# Editing a minibinder against a putative thioesterase

The target is the thioesterase putative domain-containing protein from Neisseria chenwenguii.

Target sequence: MNADTVCAQILQDALLRYIPAVRTLGIRVLTADPRSVSLLLPLAENANHHTLFGGSSALAATLCGWAMTHLLCPDADGNIVIQNSKIRYLRPAFSDGTVSARITDEAAVAQFHEDFVTKGKAKIDIAVEIRSGGELATAFEGRYVALKR

Starting binder sequence: SLEDLLKEVKDPSTKMFLRQGWYMMREAIKVVKDIPDEQERLDIIVEVADKNFGDLLKDKEVFKKFKKLMIKISKKKFSQ

Predicted structure:
Amino acid sequence: MNADTVCAQILQDALLRYIPAVRTLGIRVLTADPRSVSLLLPLAENANHHTLFGGSSALAATLCGWAMTHLLCPDADGNIVIQNSKIRYLRPAFSDGTVSARITDEAAVAQFHEDFVTKGKAKIDIAVEIRSGGELATAFEGRYVALKR
Amino acid sequence: SLEDLLKEVKDPSTKMFLRQGWYMMREAIKVVKDIPDEQERLDIIVEVADKNFGDLLKDKEVFKKFKKLMIKISKKKFSQ
């Protein structure tokens, strides 16, 4: 067992605790760190006509952004809501989906942290991609709000 | 204690990194608890801290204090 496996397990346990739908759809955490998350969206549980069902793709992308926000702000203790989102279905996904988000804008993270500490409420925009067989199948953007309890 | 370390820090972003790190370490202790070798458990916990926060936390002295605190807490938890 290594650090990468430990981090993925921490997030997996958190997602199952906060969002039980993760279990029903068979979603698994592949990688997790403070700036990136990737999830597995299995085709077997989420198929429509041999491709990923768009509803499952929307849920998995929404979940990935939620998970990223949770890692950025564990003090919100799961008090994280999505304010708005946009999803584009670019091509059919004929295999398992890899759902990933990455934040490279450190200024956005710093502003998010400062707002949470000083105002008890912080917003962050997170882009999520779903790839299947190496091809980009779905593009998602979501605005997440973390709130102090 | 984490509270004592947080008192030394004024920057809100640094405080949030310490709270993120605290969360990750508490959860990491739970995940590694069944590994028989204590030094292996400690090495993984330090690796988690370094890989996730080593480049993100600019105040290297605060980060060093944080890691020492995490090692101390981990050893105490493992001996119970």
């Amino acid at each position: 067992m290594n650090a990468d496996t430990v981090c993925a397990q921490i997030l997996q346990d958190a997602l199952l605790r906060y969002i039980p739908a993760v279990r029903t759809l068979g979603i698994r955490v592949l990688t997790a760190d403070p700036r990136s998350v990737s999830l597995l969206l299995p085709l077997a549980e989420n198929a429509n006509h041999h491709t990923l069902f768009g509803g499952s793709s929307a849920l998995a992308a929404t979940l990935c952004g939620w998970a990223m926000t949770h890692l950025l702000c564990p003090d919100a203790d799961g008090n994280i809501v999505i304010q708005n989102s946009k999803i584009r279905y670019l091509r059919p996904a004929f295999s398992d989906g890899t759902v990933s988000a990455r934040i490279t804008d450190e200024a956005a993270v710093a502003q998010f942290h400062e707002d949470f500490v000083t105002k008890g409420k912080a917003k962050i925009d997170i882009a999520v991609e779903i790839r299947s067989g190496g091809e980009l199948a779905t593009a998602f953007e979501g605005r997440y709000v973390a709130l102090k309890r | 204690s984490l509270e004592d370390l947080l008192k030394e820090v004024k920057d809100p972003s640094t405080k949030m990194f310490l709270r993120q790190g605290w969360y990750m370490m508490r959860e990491a202790i739970k995940v590694v608890k069944d590994i028989p070798d204590e030094q292996e458990r400690l090495d993984i916990i330090v690796e988690v801290a370094d890989k996730n926060f080593g480049d993100l936390l600019k105040d290297k002295e605060v980060f060093k204090k944080f890691k020492k605190l995490m090692i101390k807490i981990s050893k105490k938890k493992f001996s119970q």

Every structure and binding outcome described here is a computed prediction rather than a measurement.

1. The first candidate carries L56V, at a binder loop leucine that rests against target Pro34 and Arg35. The predicted effect on binding is about neutral, and the starting design remains the incumbent. Valine only grazes those residues, which suggests that close packing here is dispensable.

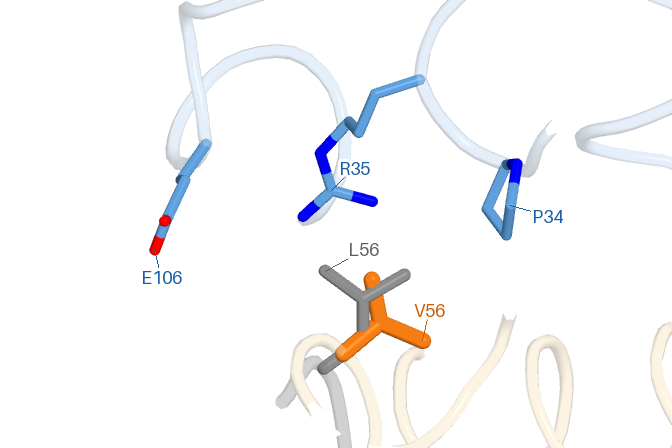
L56V beside target Pro34, Arg35 and Glu106, with the old side chain gray, the new one orange and target residues blue. Each close-up shows one of several predicted models, with close polar atoms joined by dashes; some don't hold up in repeat predictions, and the text doesn't count them.

2. In E27W+V48W+L56N, the binder's original Glu27 touches target Ile10, its Val48 meets target Ala3, Val6 and Cys7, and its Leu56 meets target Pro34 and Arg35. Here's the takeaway: predicted binding deteriorates sharply. Binder Trp27 adds target Asp77, but Trp48 loses target Cys7, Asn56 disengages, and binder Arg19 loses its salt bridge to target Asp75. The added bulk may shift the binder.

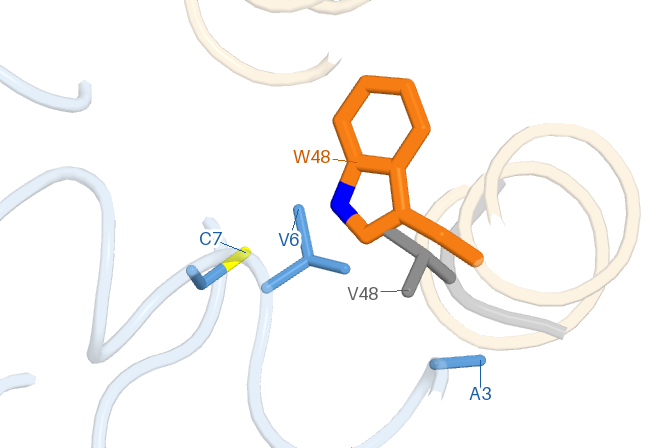
V48W with target Ala3, Val6 and Cys7.

3. V31L lengthens a valine on the binder's second helix that sits against target Met1, Val6 and Gln9. In this variant, the modelled interaction is weakened. Leucine trades target Met1 for Ile10, and binder Ile35 also loses that methionine. The site probably suits a compact side chain.

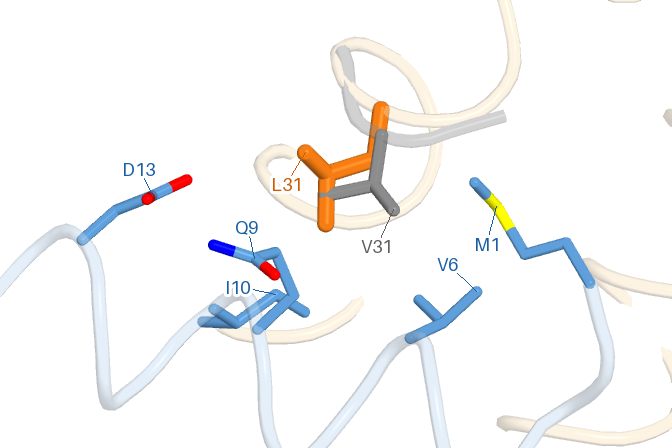
V31L among target Met1, Val6, Gln9, Ile10 and Asp13.

4. M24Y+I35E+E47D replaces binder Met24, which touches target Cys7 and Ile10, along with Ile35 and Glu47, which touch target Met1 and Ala3 respectively. The predicted effect is strongly detrimental. Tyr24 reaches target Cys7, Pro34 and Leu71, while Glu35 has no stable partner and Asp47 scarcely meets Ala3. Lost packing near the target's N-terminus may contribute, though the edits cannot be separated.

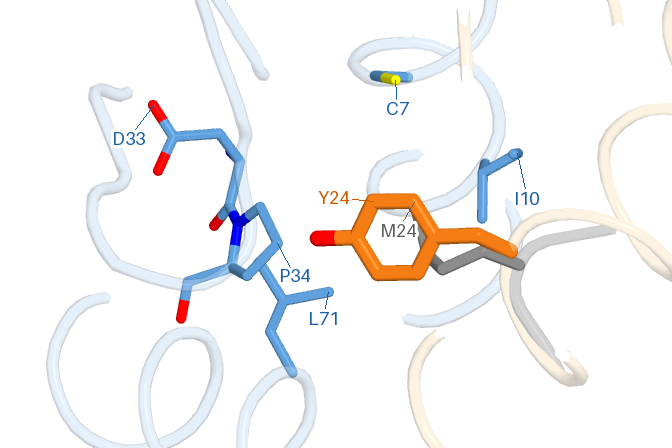
M24Y with target Cys7, Ile10, Asp33, Pro34 and Leu71.

5. A28E changes a second-helix binder alanine that just brushes target Val6 and Ile10. The takeaway is that computed binding deteriorates greatly. No reliable bound arrangement emerges, so there are no new contacts to interpret. A larger, charged group plausibly fits poorly beside these nonpolar residues.

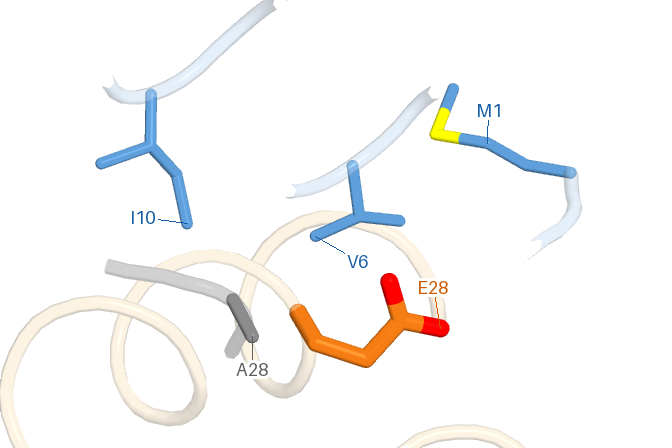
A28E near target Met1, Val6 and Ile10.

6. R19Q+A28I+E47D edits the same alanine, plus binder Arg19, which pairs with target Asp75, and Glu47, which lies against target Ala3. The predicted interaction is greatly weakened. Gln19 makes no lasting contact, and Ile28 and Asp47 only skim the target. Neutral glutamine cannot form the salt bridge, but crowding at binder position 28 could matter as much.

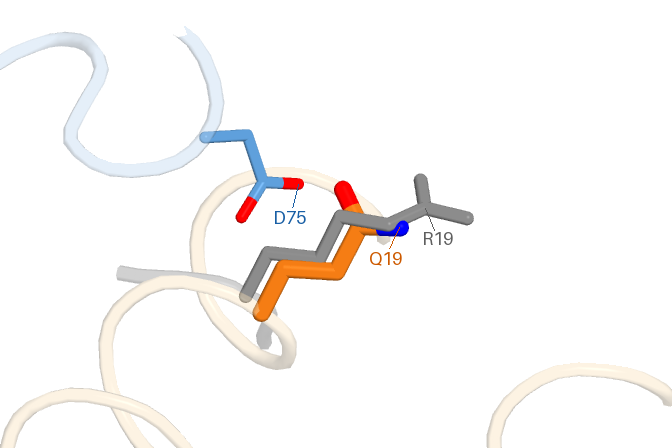
R19Q and target Asp75.

7. A28L alters only binder Ala28, at the margin of target Val6 and Ile10. Its effect on predicted binding is severely detrimental. Leucine gains contact with Val6, yet binder Met24 loses target Ile10 and binder Ile35 loses target Met1. Since charged and nonpolar replacements both fare badly, size is the likely problem.

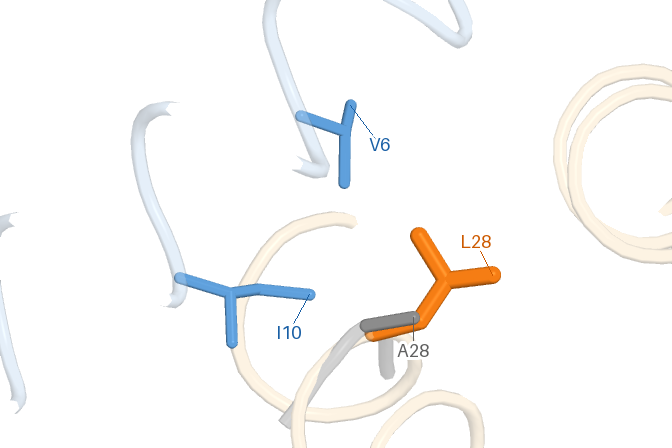
A28L beside target Val6 and Ile10.

8. E27Y+E47D+V48D changes binder Glu27, on target Ile10, and the third-helix pair Glu47 and Val48, which together cover target Ala3, Val6 and Cys7. Here's the takeaway: modelled binding deteriorates steeply. Tyr27 keeps Ile10, but Asp47 disengages and Asp48 retains only Ala3. Placing a carboxylate against this nonpolar patch is probably costly, because it must shed water without gaining a partner.

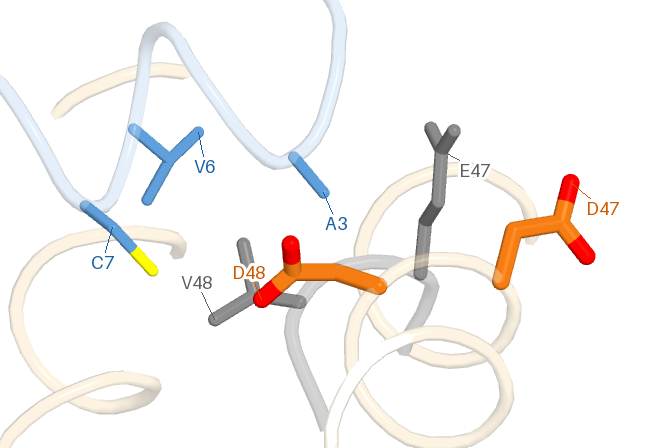
V48D+E47D with target Ala3, Val6 and Cys7.

9. P12M+E27Y+V31M replaces binder Pro12, on target Val117, together with Glu27 and Val31, which span target Met1, Val6, Gln9 and Ile10. In this variant, the computed interaction is much weakened. The new residues keep those partners except Met1, which binder Ile35 also loses. The resemblance to V31L suggests that extra length at position 31 contributes.

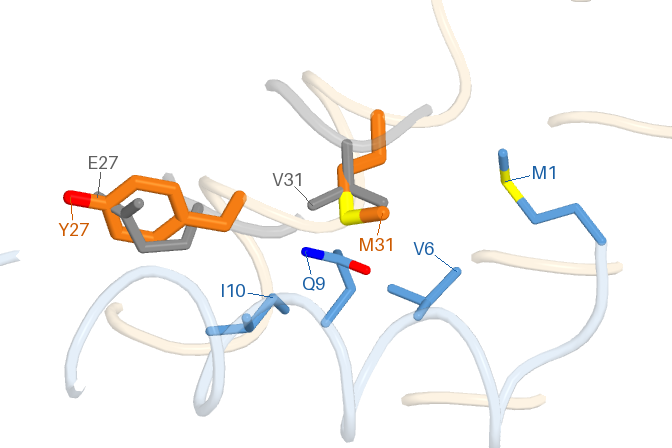
V31M+E27Y with target Met1, Val6, Gln9 and Ile10.

10. M16Q changes a second-helix binder methionine nestled against target Cys73, His113, Phe116 and Val117. The predicted effect is favorable, and this candidate becomes the incumbent. Gln16 hydrogen-bonds to target Arg35 and the Leu72 backbone while touching Val109 and His113. Binder Gln20 gains hydrogen bonds to target Arg35 and the Pro34 backbone. An amide can both donate and accept hydrogen bonds, and this network apparently outweighs the lost nonpolar packing.

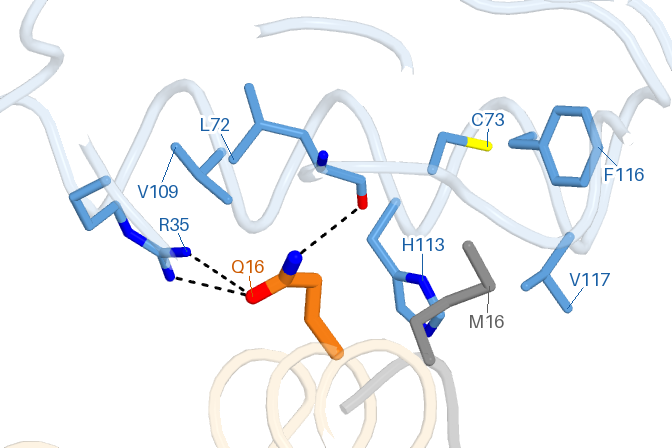
M16Q among target Arg35, Leu72, Cys73, Val109, His113, Phe116 and Val117.

11. With M16Q carried forward, M24F replaces binder Met24, which now touches target Cys7. The takeaway is that predicted binding holds roughly steady, so the incumbent stays. The ring keeps Cys7 and adds target Asp33, Pro34 and Leu71. There seems to be room for it, but wider contact brings no clear gain.

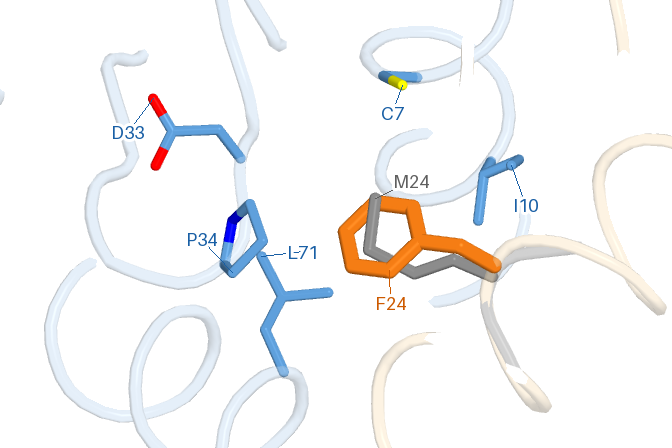
M24F with target Cys7, Ile10, Asp33, Pro34 and Leu71.

12. E27F+V48I+L56F enlarges binder Glu27 (on target Ile10), Val48 (on target Ala3 and Val6) and Leu56 (on target Pro34). The modelled interaction is greatly weakened. Ile48 adds target Cys7 and Phe56 adds target Arg35, but binder Gln16 loses its hydrogen bonds and its contact with target Val109. Extra packing in one area may pull the polar network out of alignment.

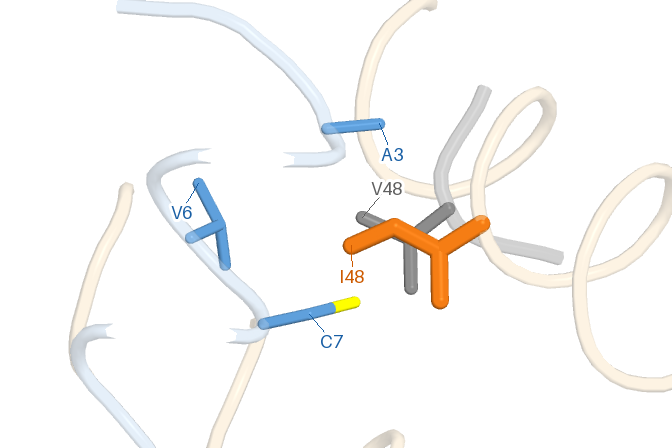
V48I beside target Ala3, Val6 and Cys7.

13. F53Y adds a hydroxyl to binder Phe53, a third-helix residue lying against target Pro34. The effect on computed binding is detrimental. Tyrosine keeps that contact, but binder Gln16 again lets go of target Arg35, Leu72 and Val109. Accommodating the hydroxyl may nudge the binder enough to disturb these links.

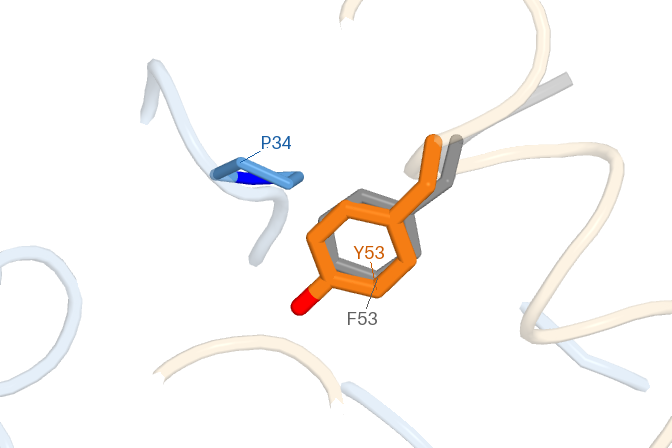
F53Y and target Pro34.

14. Q16W+V31L+I35F replaces binder Gln16, bonded to target Arg35 and Leu72, and binder Val31 and Ile35, which both touch target Met1. Here's the takeaway: predicted binding deteriorates sharply. Trp16 keeps the Leu72 backbone bond and recovers methionine's old partners, but loses Arg35. Binder Arg19 also loses its salt bridge. The large ring may disrupt this polar region, although V31L was already unfavorable alone.

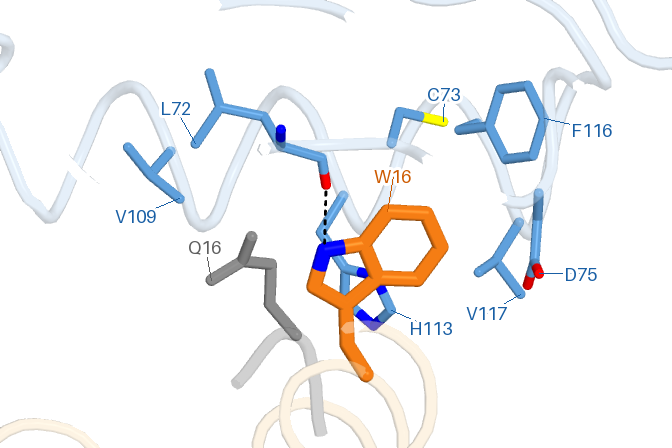
Q16W among target Leu72, Cys73, Asp75, Val109, His113, Phe116 and Val117.

15. F17K puts lysine on the binder's second helix, where Phe17 leans on target Arg35. In this variant, the predicted interaction is weakened. Lysine only grazes target Arg35 and Glu106, and binder Phe53 loses target Pro34. The edit seems to surrender packing without securing a polar partner, perhaps because Arg35 repels the new charge.

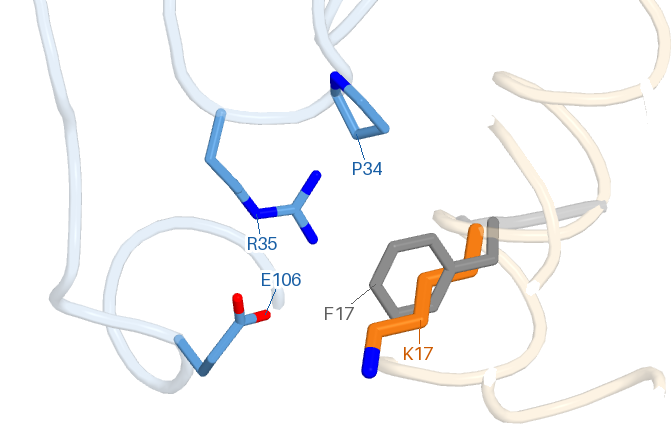
F17K near target Pro34, Arg35 and Glu106.

16. N52Y changes a third-helix binder asparagine that touches target Pro34. The modelled effect on binding is detrimental. Tyrosine spreads across target Cys7, Asp33 and Pro34, while binder Gln16 loses its hydrogen bonds. As with F53Y, added bulk here probably unsettles the neighboring helix.

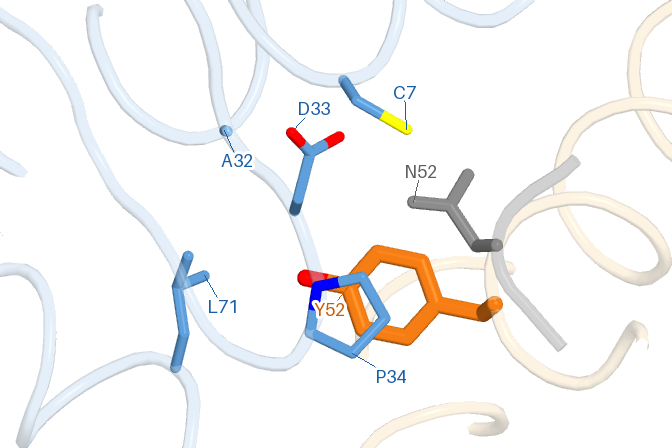
N52Y with target Cys7, Ala32, Asp33, Pro34 and Leu71.

17. R19Q+E27L+F53Y alters binder Arg19, which pairs with target Asp75 and touches His113, plus binder Glu27 and Phe53, on target Ile10 and Pro34 respectively. The takeaway is that computed binding deteriorates greatly. Leu27 and Tyr53 keep their partners, but Gln19 disengages and binder Gln16 loses its hydrogen bonds. F53Y alone breaks those bonds, and the missing salt bridge may deepen the loss.

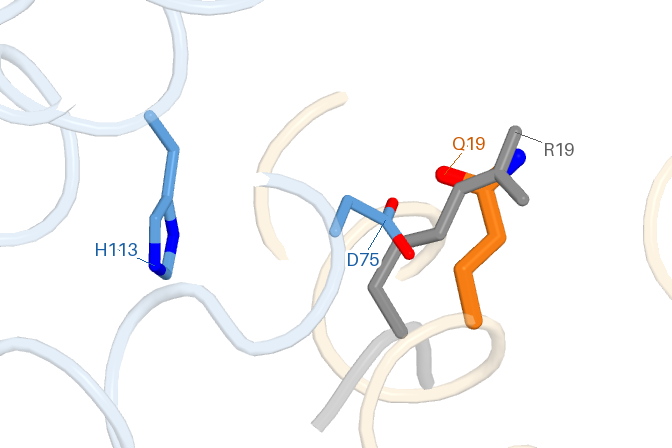
R19Q beside target Asp75 and His113.

18. S13R+F17Q+L69I changes binder Ser13, which brushes target Glu106 and Ala110; binder Phe17, on target Arg35; and binder Leu69, a fourth-helix residue with no stable target contact. The predicted interaction is strengthened, and this candidate becomes the incumbent. Arg13 settles against Glu106 and Ala110, Gln17 hydrogen-bonds to Glu106, and Ile69 stays off the interface. A positive charge and a hydrogen-bond donor plausibly suit this acidic spot, but no single edit can take the credit.

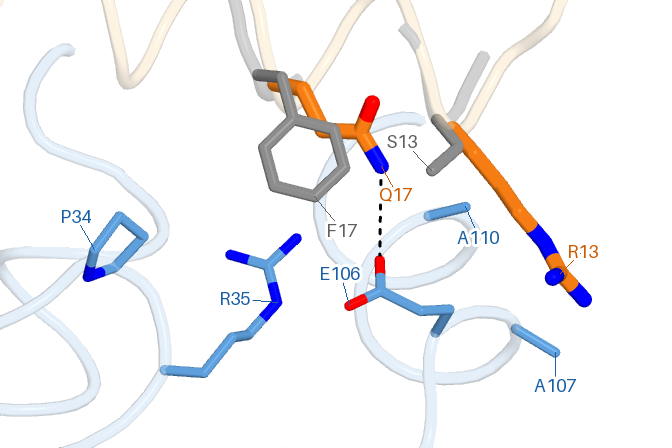
S13R+F17Q with target Pro34, Arg35, Glu106, Ala107 and Ala110.

The best design overall carries S13R+M16Q+F17Q+L69I and is predicted to bind better than the starting design.

Final binder sequence: SLEDLLKEVKDPRTKQQLRQGWYMMREAIKVVKDIPDEQERLDIIVEVADKNFGDLLKDKEVFKKFKKIMIKISKKKFSQ

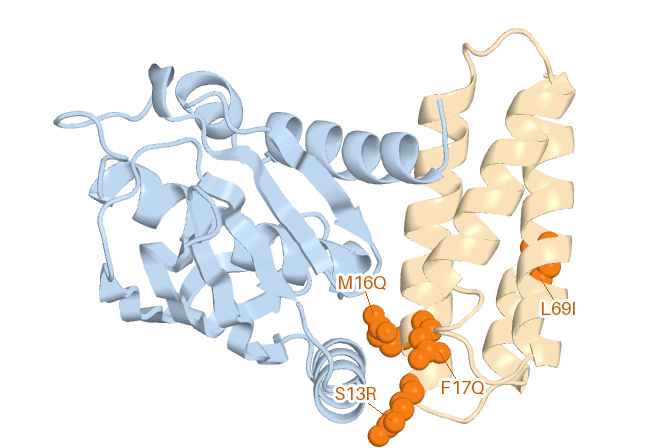
The final complex, with the target pale blue, the binder pale orange and side chains that differ from the start as orange spheres.

For this target, the predictions favor polar side chains along the early part of the binder's second helix. Glutamines at positions 16 and 20 bond to target Arg35 and nearby backbone, and Arg19 pairs with target Asp75. Binder Arg13 and Gln17 engage target Glu106, though their benefit is seen only in combination with L69I. Binder Tyr23 bonds to target His70 and binder Lys51 pairs with target Asp4, but neither is tested by an edit.

Against the target's N-terminal region, the predictions favor compact nonpolar binder residues: Ala28 and Val31 most clearly, with Ile35 and Val48 supported only by combined edits. Around target Pro34, they favor keeping binder Asn52 and Phe53, while phenylalanine at 24 and valine at 56 are tolerated.

They disfavor enlarging binder positions 28 or 31, lysine at 17, and tyrosine at 52 or 53. Replacing binder Arg19, Glu27 or Glu47 also looks risky, although none is changed alone. Above all, they disfavor packing gained at the expense of the hydrogen bonds around binder Gln16.